# Side-chain swaps in an antibody Fv designed against ribosomal protein bS6

The starting design is an antibody Fv modelled against bS6, a protein of the small ribosomal subunit, from a candidate division WOR-3 bacterium. Residues are numbered sequentially along each chain, without an antibody numbering scheme.

Target: MTNHNKYECVIILSEKMSEEEINKINNDLKNIFQNCGANNIVLDKKEKRKFAYPIKKLEYGYYLFYKFESPAETIDKIKESIKHNENILRSYFINYGRD

Starting design: VH: QVQLVQSGAEVKKPGSSVKVSCKASGGTYSNFAIGWVRQAPGQGLEWVGSVIMSSGKANYARKFQGRVTITADKSSNIAYMELTSLRFEDTAVYYCARSPVEYLGTSGATLEHGMDVWGQGTTVTVSS VL: QSALTQPPSASGSPGQSVTISCTGTYNDVNAVELVSWYQQHAGKVPKLMIFEADDRASGVPDRFSGSKSGNTASLTVSGLQAEDEADYYCSSEDLSKNTSVFGGGTKLTVL

Here is the predicted structure of the unmutated complex.
């Protein structure tokens, strides 16, 4: 009866961030996800991409691709926790439903 | 800059089909979708569907599922929208519009950004 | 299934500010973050003004701004000018279904 869904989350960071800064925010994000109720959290892929549109006048960003499982309520908690982080340019969540 | 040029106006009878083309010039479609939006006289904008030019993957509004087919010819940079079993209510201007596409993750999810380039519109009139 | 509600009309005097709302019941967890705004003058094709709730499209004046709160996205037009008289549409994308929907449109009148 637990309403756990499979999610993918895409976090886009400024190209100006160092590898050390990216590693720190990755650790912070995993802690945030866990504290909000996510389980089985995996950083599936990290890559630099050119934006389709400039974001904040930047042409490139670092894309972090996470997979996790959680109740639907977790997503709003995560959004609130990252809302004011100026290093996060964009975030997207994709709900794949229950398995 | 990218321009989208659509095929000319069509007058069709109820029960027939129409196929509207949308040719991009001045660029490539490798990372873009072509969306189709219609506007009946005096009415608002209505999303019909879209196609990702590089893959040919199409998605449709539920209202049109089963009556619309949207396709891409990547080699010619032309997208097509075919609407079948035409009704009087299908009388509208049909626009194509470009959206840059982002692939979001390994499962094939895509984000179609805002429609930043629009075709001139194709008037389709369904009349007996 | 998503549906977007806009007021059918809005008005303001030159130099004033007007806000147009776009409210929906969203099944997609990205909700109002994926709202775009389009301007359409009579007899013309639509023009993208705002995307992803608050990003201004290229060439769009600063007096057009987007915002979001809860299940509502808003377009604010400040310093209203006669040329701003047009129809305005919001749209939203559902990433899980890869579909989009438009709001019903708002006719903005400059008094």
């Amino acid at each position: 009866m637990t309403n756990h869904n499979k999610y993918e989350c895409v976090i886009i960071l400024s190209e100006k961030m160092s590898e050390e800064e990216i590693n720190k925010i990755n650790n912070d994000l995993k802690n945030i996800f866990q504290n909000c109720g996510a389980n089985n959290i995996v950083l599936d892929k990290k890559e630099k991409r050119k934006f389709a549109y400039p974001i904040k006048k930047l042409e490139y960003g670092y894309y972090l691709f996470y997979k996790f499982e959680s109740p639907a309520e977790t997503i709003d908690k995560i959004k609130e926790s990252i809302k004011h982080n100026e290093n996060i340019l964009r975030s997207y969540f994709i709900n794949y439903g229950r398995d | 800059q990218v321009q989208l040029v659509q095929s000319g106006a069509e007058v069709k009878k109820p029960g027939s089909s129409v196929k509207v083309s949308c040719k991009a010039s001045g660029g490539t479609y490798s990372n873009f979708a072509i969306g189709w939006v219609r506007q009946a006289p005096g009415q608002g904008l209505e999303w019909v569907g879209s196609v990702i030019m590089s893959s040919g993957k199409a998605n449709y509004a539920r209202k049109f599922q089963g009556r619309v087919t949207i396709t891409a010819d990547k080699s010619s940079n032309i997208a097509y929208m075919e609407l079948t079993s035409l009704r009087f209510e299908d009388t509208a201007v049909y626009y194509c519009a470009r959206s840059p596409v982002e692939y979001l993750g390994t499962s094939g999810a895509t984000l179609e950004h805002g429609m930043d380039v629009w075709g001139q519109g194709t008037t389709v009139t369904v009349s007996s | 299934q998503s549906a977007l509600t806009q007021p059918p009309s809005a008005s303001g005097s030159p130099g004033q500010s007007v806000t147009i709302s776009c409210t929906g019941t969203y099944n997609d967890v990205n909700a109002v973050e994926l709202v775009s705004w389009y301007q359409q003058h009579a007899g013309k094709v639509p023009k993208l003004m705002i995307f992803e709730a608050d990003d201004r499209a290229s060439g769009v004046p600063d007096r057009f701004s987007g915002s979001k709160s809860g299940n509502t996205a808003s377009l604010t037009v400040s310093g209203l000018q006669a040329e701003d008289e047009a129809d305005y549409y919001c749209s939203s994308e559902d990433l899980s279904k890869n579909t989009s929907v438009f709001g019903g449109g708002t006719k903005l009148t400059v008094l």

The heavy chain's long CDR-H3 lies across the target's β-sheet, touching E8, V10, R49, Y63, K67, Y92, I94 and Y96, while its base meets the target loop at Y53. The light chain approaches the same Y53 and Y92, and also reaches target R90, F93 and N95 and the helical I75 and K79. Each round alters the parent, meaning the best design so far. All structures and outcomes here are model predictions that no experiment has checked.

Round 1. Heavy-chain L104W enlarges a CDR-H3 leucine that rests on target V10 and Y92. The variant is predicted to bind more weakly. Tryptophan keeps those contacts and reaches target F65, but light-chain N30 and L95 lose their packing on target F93 and Y92, respectively. The bulky ring may win its extra surface by unsettling the light chain.

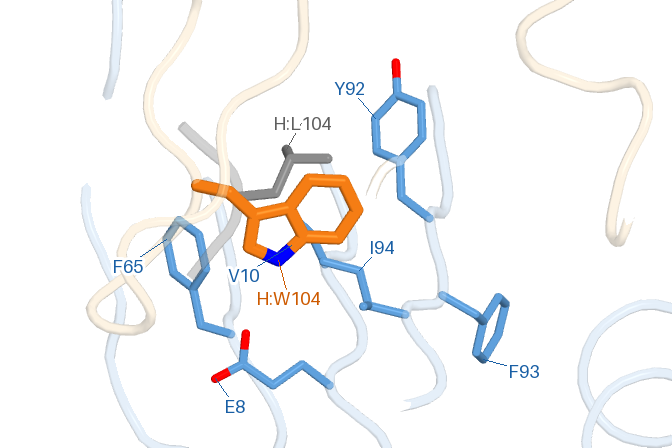
Heavy-chain L104W near target V10, F65 and Y92, with the old side chain in gray, the new one in orange and target residues in blue. Throughout, dashed lines are the polar contacts of just the one model drawn; the text counts only contacts that most of the models share.

Round 2. Heavy-chain L111, in CDR-H3, lies against target Y92, and L111I exchanges it for its isomer. Predicted binding is weaker. Isoleucine still touches Y92, so the contacts offer no explanation, though branching closer to the backbone may fit the ring or the loop less well.

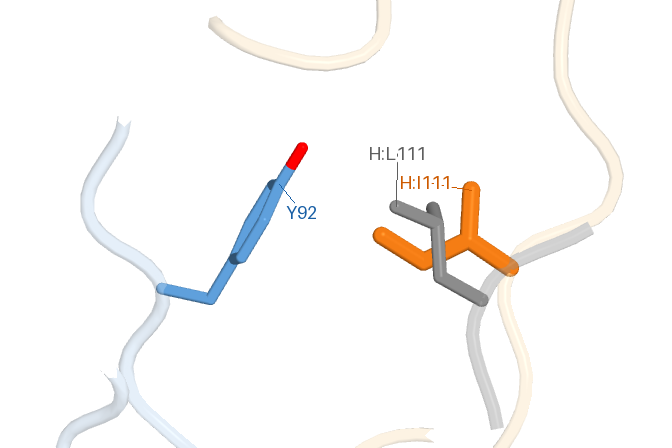
Heavy-chain L111I beside target Y92.

Round 3. Light-chain V29L/L95Q alters two loops. V29, in CDR-L1, touches target I75 and F93 and makes a backbone hydrogen bond to K79; L95, in CDR-L3, sits against target Y92. Together the swaps are expected to weaken binding. The new leucine extends to target Y7, I94 and N95, but the glutamine only grazes F93, and light-chain S96 loses its hydrogen bond to the target N95 backbone. The CDR-L3 losses may outweigh the added packing, although neither swap is tried alone.

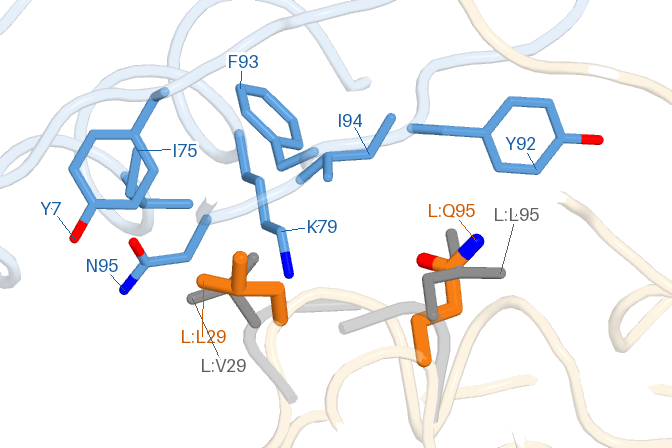
Light-chain V29L/L95Q with target Y7, I75, K79 and Y92 to N95.

Round 4. Light-chain E52D shortens a CDR-L2 glutamate that forms a salt bridge with target R90 and both hydrogen-bonds to and leans on Y92. This design is predicted to bind more weakly. Aspartate scarcely reaches either partner, and a new salt bridge from light-chain D54 to R90 does not make up the loss. Since the charge is unchanged, reach is probably what matters.

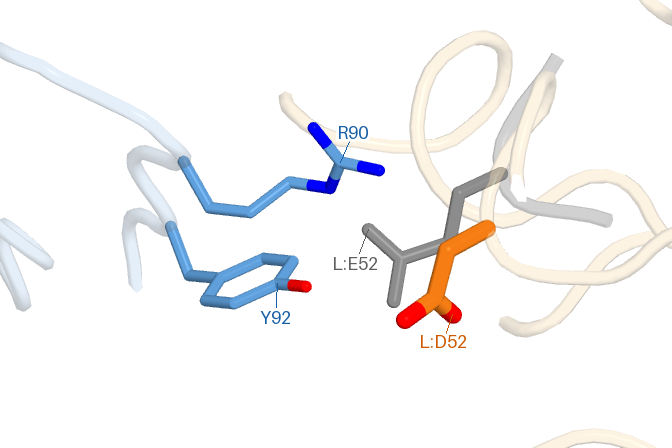
Light-chain E52D with target R90 and Y92.

Round 5. Heavy-chain G105I adds a side chain where CDR-H3 only brushes target E8 and F65. Modelled binding weakens. Isoleucine gains no firm contact, while heavy-chain T106 loses its hydrogen bond to target K67 and heavy-chain S107 its packing on target Y96. Glycine may permit a backbone shape that positions these neighbours.

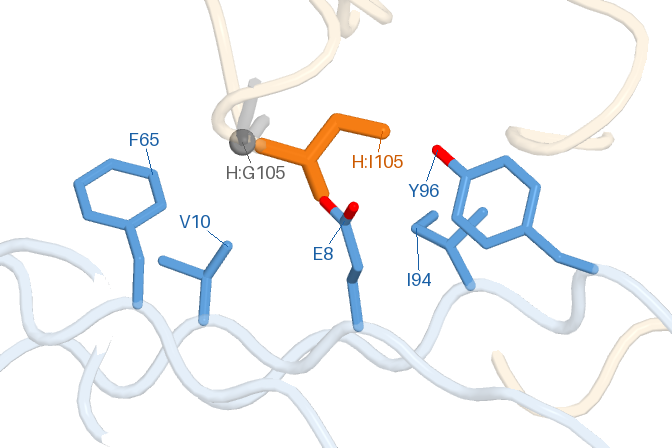
Heavy-chain G105I among target E8, V10, F65, I94 and Y96.

Round 6. Heavy-chain Y103L replaces a CDR-H3 tyrosine whose link to the target is a backbone hydrogen bond with R49. The variant is predicted to bind about as tightly as the parent, which is retained. Leucine preserves the bond, suggesting that the aromatic ring contributes little.

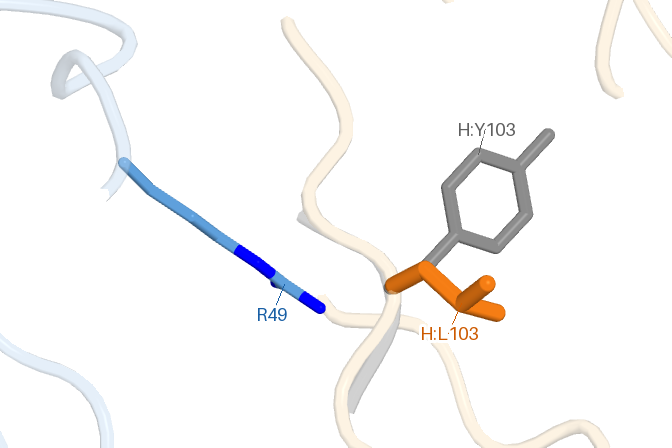
Heavy-chain Y103L beside target R49.

Round 7. Light-chain F51R puts a charge at a framework position that packs against target Y53. Predicted affinity is essentially unchanged, and the parent stays. Arginine also lies against Y53, although heavy-chain P100 loses its packing there and heavy-chain D116 its hydrogen bond. A long side chain with a flat, cationic tip can plausibly stand in for a ring against tyrosine.

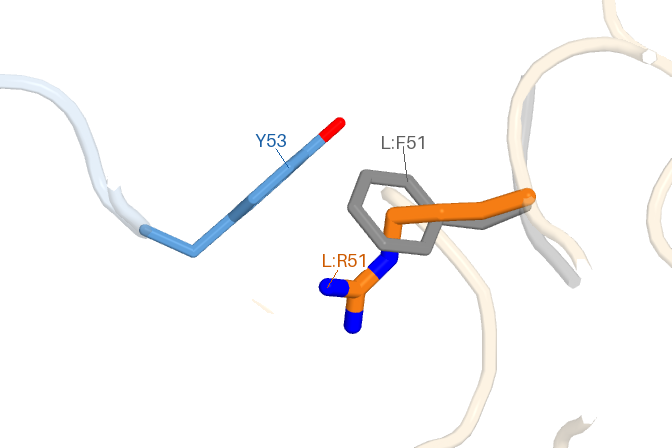
Light-chain F51R beside target Y53.

Round 8. Heavy-chain Y103N is paired with light-chain L34D. The tyrosine bonds through its backbone to target R49, and the CDR-L1 leucine touches target Y92. The pair is predicted to bind more weakly. Asparagine keeps the backbone bond, whereas aspartate has no lasting contact with the target. Lost hydrophobic cover on Y92 is the likelier cause, but asparagine may share the blame.

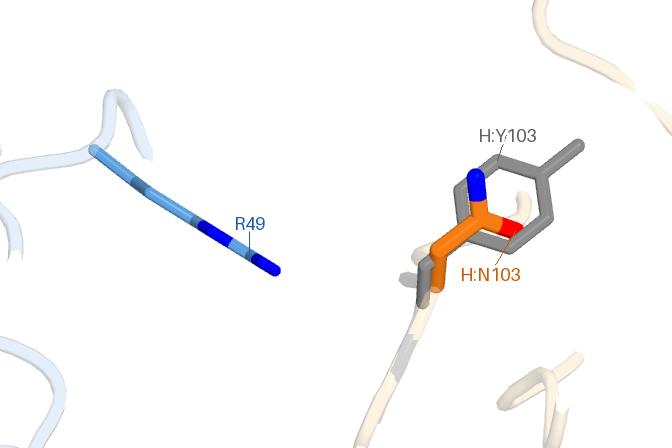
Heavy-chain Y103N beside target R49.

Round 9. Heavy-chain P100V, at the base of CDR-H3, is combined with light-chain F51Y; both original residues rest on target Y53. The result is predicted to bind more tightly and becomes the parent. Valine now touches target A52, while the new tyrosine stays on Y53 and hydrogen-bonds to the target P54 backbone. Light-chain E52 also gains packing on target R90. A hydroxyl that adds a bond without sacrificing the ring is an attractive explanation, but the two swaps cannot be credited separately.

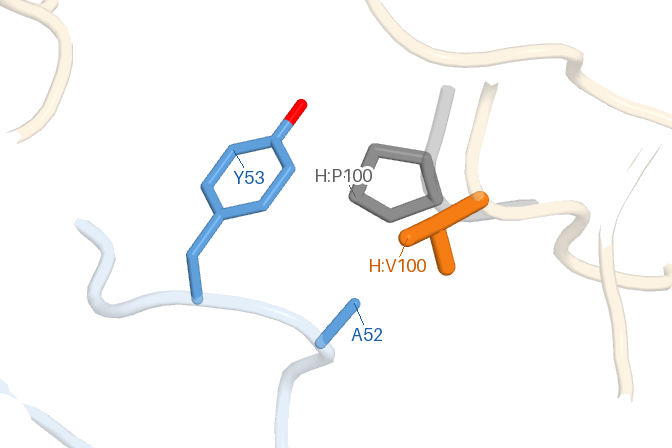
Heavy-chain P100V with target A52 and Y53.

Round 10. Heavy-chain L104T introduces a small polar residue where leucine, in the new parent, contacts target V10, Y92 and I94. The design is expected to bind far more weakly. Threonine makes only glancing contact with target V10, F65 and I94, and probably leaves this hydrophobic patch poorly filled. With round 1, this suggests that the site is sensitive to size in both directions.

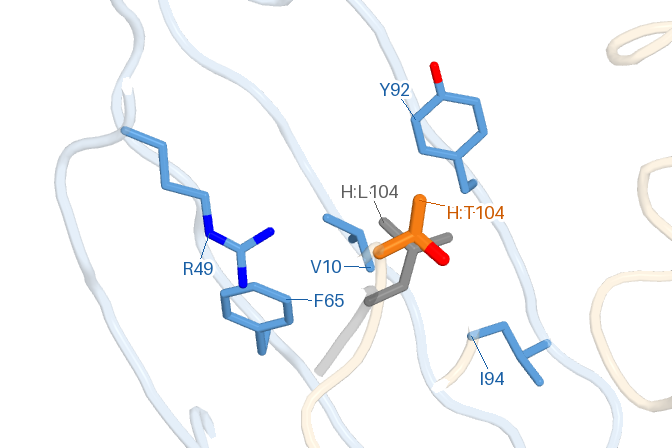
Heavy-chain L104T with target V10, F65, Y92 and I94.

Round 11. Heavy-chain S107D is made with light-chain L34R. The CDR-H3 serine hydrogen-bonds to target E8 and touches Y96, and the leucine lies on target Y92. Binding is predicted to be weaker. Aspartate loses the E8 bond and hardly meets Y96. Arginine remains on Y92, but heavy-chain L104 loses that contact and light-chain V29 leaves target F93. Repulsion from E8 and crowding around Y92 are both plausible, and the round cannot distinguish them.

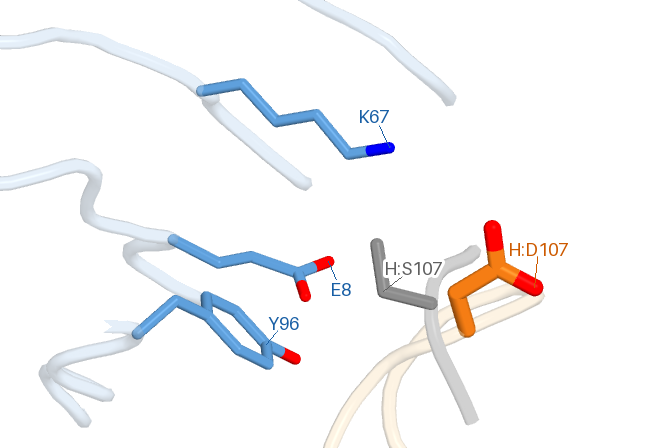
Heavy-chain S107D with target E8, K67 and Y96.

Round 12. Heavy-chain L111F places an aromatic ring where leucine meets target Y92. This variant is predicted to bind more tightly, and the swap is carried forward. Phenylalanine keeps the contact, while heavy-chain T106 and H113 gain packing on target D44 and A52, respectively. Given the result with isoleucine, shape seems to matter beyond hydrophobicity, and a flat ring may suit the tyrosine better than either aliphatic chain.

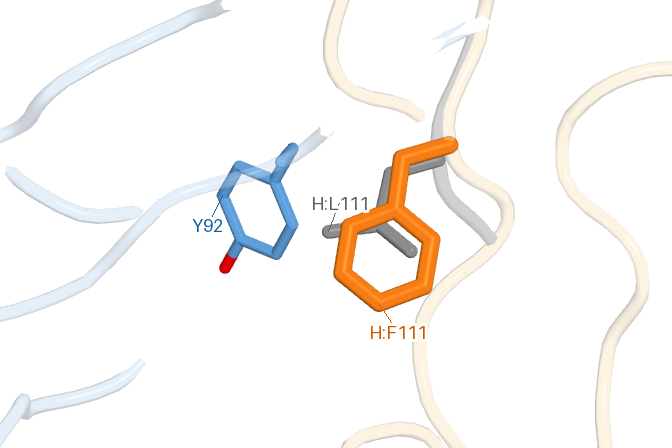
Heavy-chain L111F beside target Y92.

Round 13. Heavy-chain L104F makes the same substitution at the leucine that, in this parent, touches target V10 and Y92. Here the prediction is weaker binding. Phenylalanine adds target I94, but heavy-chain T106 loses its backbone hydrogen bond to target E8 and its packing on D44. As with tryptophan, the extra bulk appears to cost contacts elsewhere.

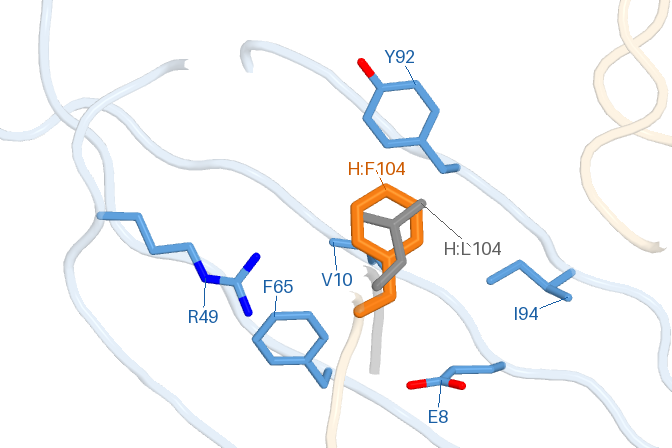
Heavy-chain L104F with target E8, V10, Y92 and I94.

Round 14. Light-chain L34W enlarges another of the leucines bordering target Y92. The design is predicted to bind far more weakly. Tryptophan still touches Y92, and light-chain L95 gains target I94, yet heavy-chain T106 loses its hydrogen bonds to target E8 and K67 and its packing on D44. Losses on the other chain suggest that the large ring displaces CDR-H3.

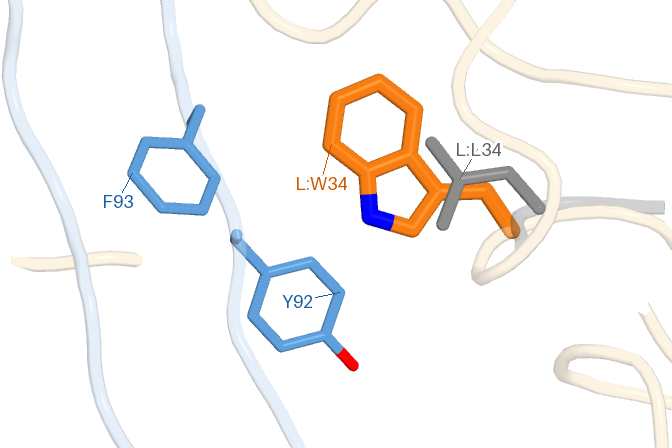
Light-chain L34W with target Y92 and F93.

Round 15. Heavy-chain G114P replaces a glycine near the end of CDR-H3 that, in this parent, only skims target Y53. Tighter binding is predicted, and this design becomes the parent. Proline is just as marginal a contact, but heavy-chain S107 gains a hydrogen bond to target K67. The benefit is probably indirect, since proline restricts the backbone and may hold the loop in its bound shape.

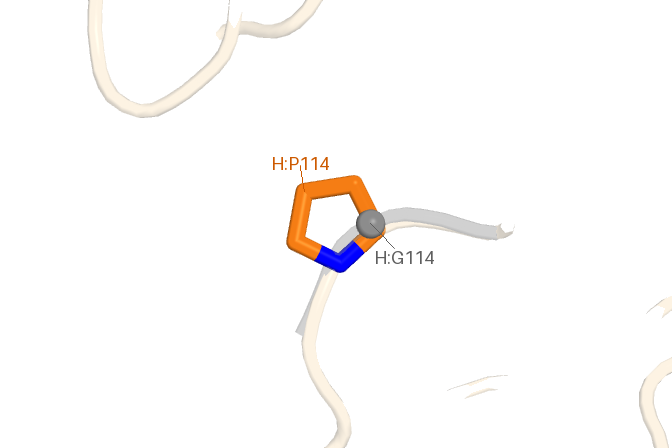
Heavy-chain G114P, with no target residue close enough to be drawn.

Round 16. Heavy-chain A109I accompanies light-chain D55T. The CDR-H3 alanine touches target I94, while the CDR-L2 aspartate forms a salt bridge with target R90 and a hydrogen bond to the K56 backbone. The combination is predicted to bind more weakly. Isoleucine reaches target Y96 as well, but threonine keeps only a hydrogen bond to R90. Heavy-chain L104 also leaves target I94, and the bonds from heavy-chain S107 to target K67 and light-chain Y51 to target P54 disappear. Either the lost charge or crowding at I94 could be responsible.

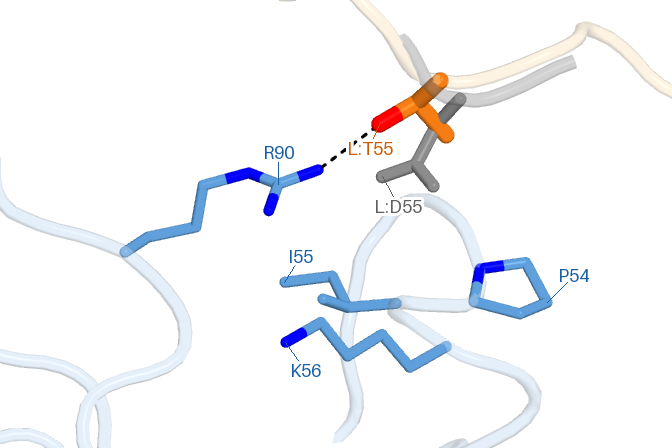
Light-chain D55T with target P54, I55, K56 and R90.

The best design overall is that of round 15, carrying heavy-chain P100V/L111F/G114P and light-chain F51Y. It is predicted to bind far more tightly than the starting design, and its interface is modelled with confidence.

Final design: VH: QVQLVQSGAEVKKPGSSVKVSCKASGGTYSNFAIGWVRQAPGQGLEWVGSVIMSSGKANYARKFQGRVTITADKSSNIAYMELTSLRFEDTAVYYCARSVVEYLGTSGATFEHPMDVWGQGTTVTVSS VL: QSALTQPPSASGSPGQSVTISCTGTYNDVNAVELVSWYQQHAGKVPKLMIYEADDRASGVPDRFSGSKSGNTASLTVSGLQAEDEADYYCSSEDLSKNTSVFGGGTKLTVL

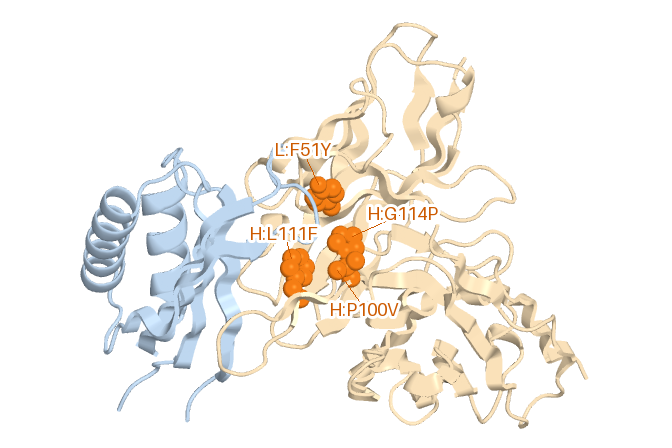
The final complex, with the target in pale blue, the binder in pale orange and side chains that differ from the start as orange spheres.

The predictions favor closely fitted hydrophobic side chains around target V10, Y92 and I94. Leucine outperforms both larger and smaller replacements at heavy-chain 104, phenylalanine is preferred at heavy-chain 111, and the light-chain leucines at 34 and 95 are best retained. Target R90 is best served by acidic partners: glutamate at light-chain 52, for its reach, and probably aspartate at light-chain 55. Around target E8, D44 and K67, the favored design keeps the small hydroxyl residues heavy-chain T106 and S107, preceded by G105.

At the target Y53 loop, the models favor light-chain Y51 together with heavy-chain V100, and proline nearby at heavy-chain 114. Heavy-chain 103, which meets target R49 through its backbone, accepts tyrosine or leucine. The changes to avoid, on these predictions, are large rings at heavy-chain 104 or light-chain 34, a small polar residue on the hydrophobic patch, a shortened acid at light-chain 52, and bulk at heavy-chain 105 or elsewhere that disturbs the hydrogen bonds of CDR-H3.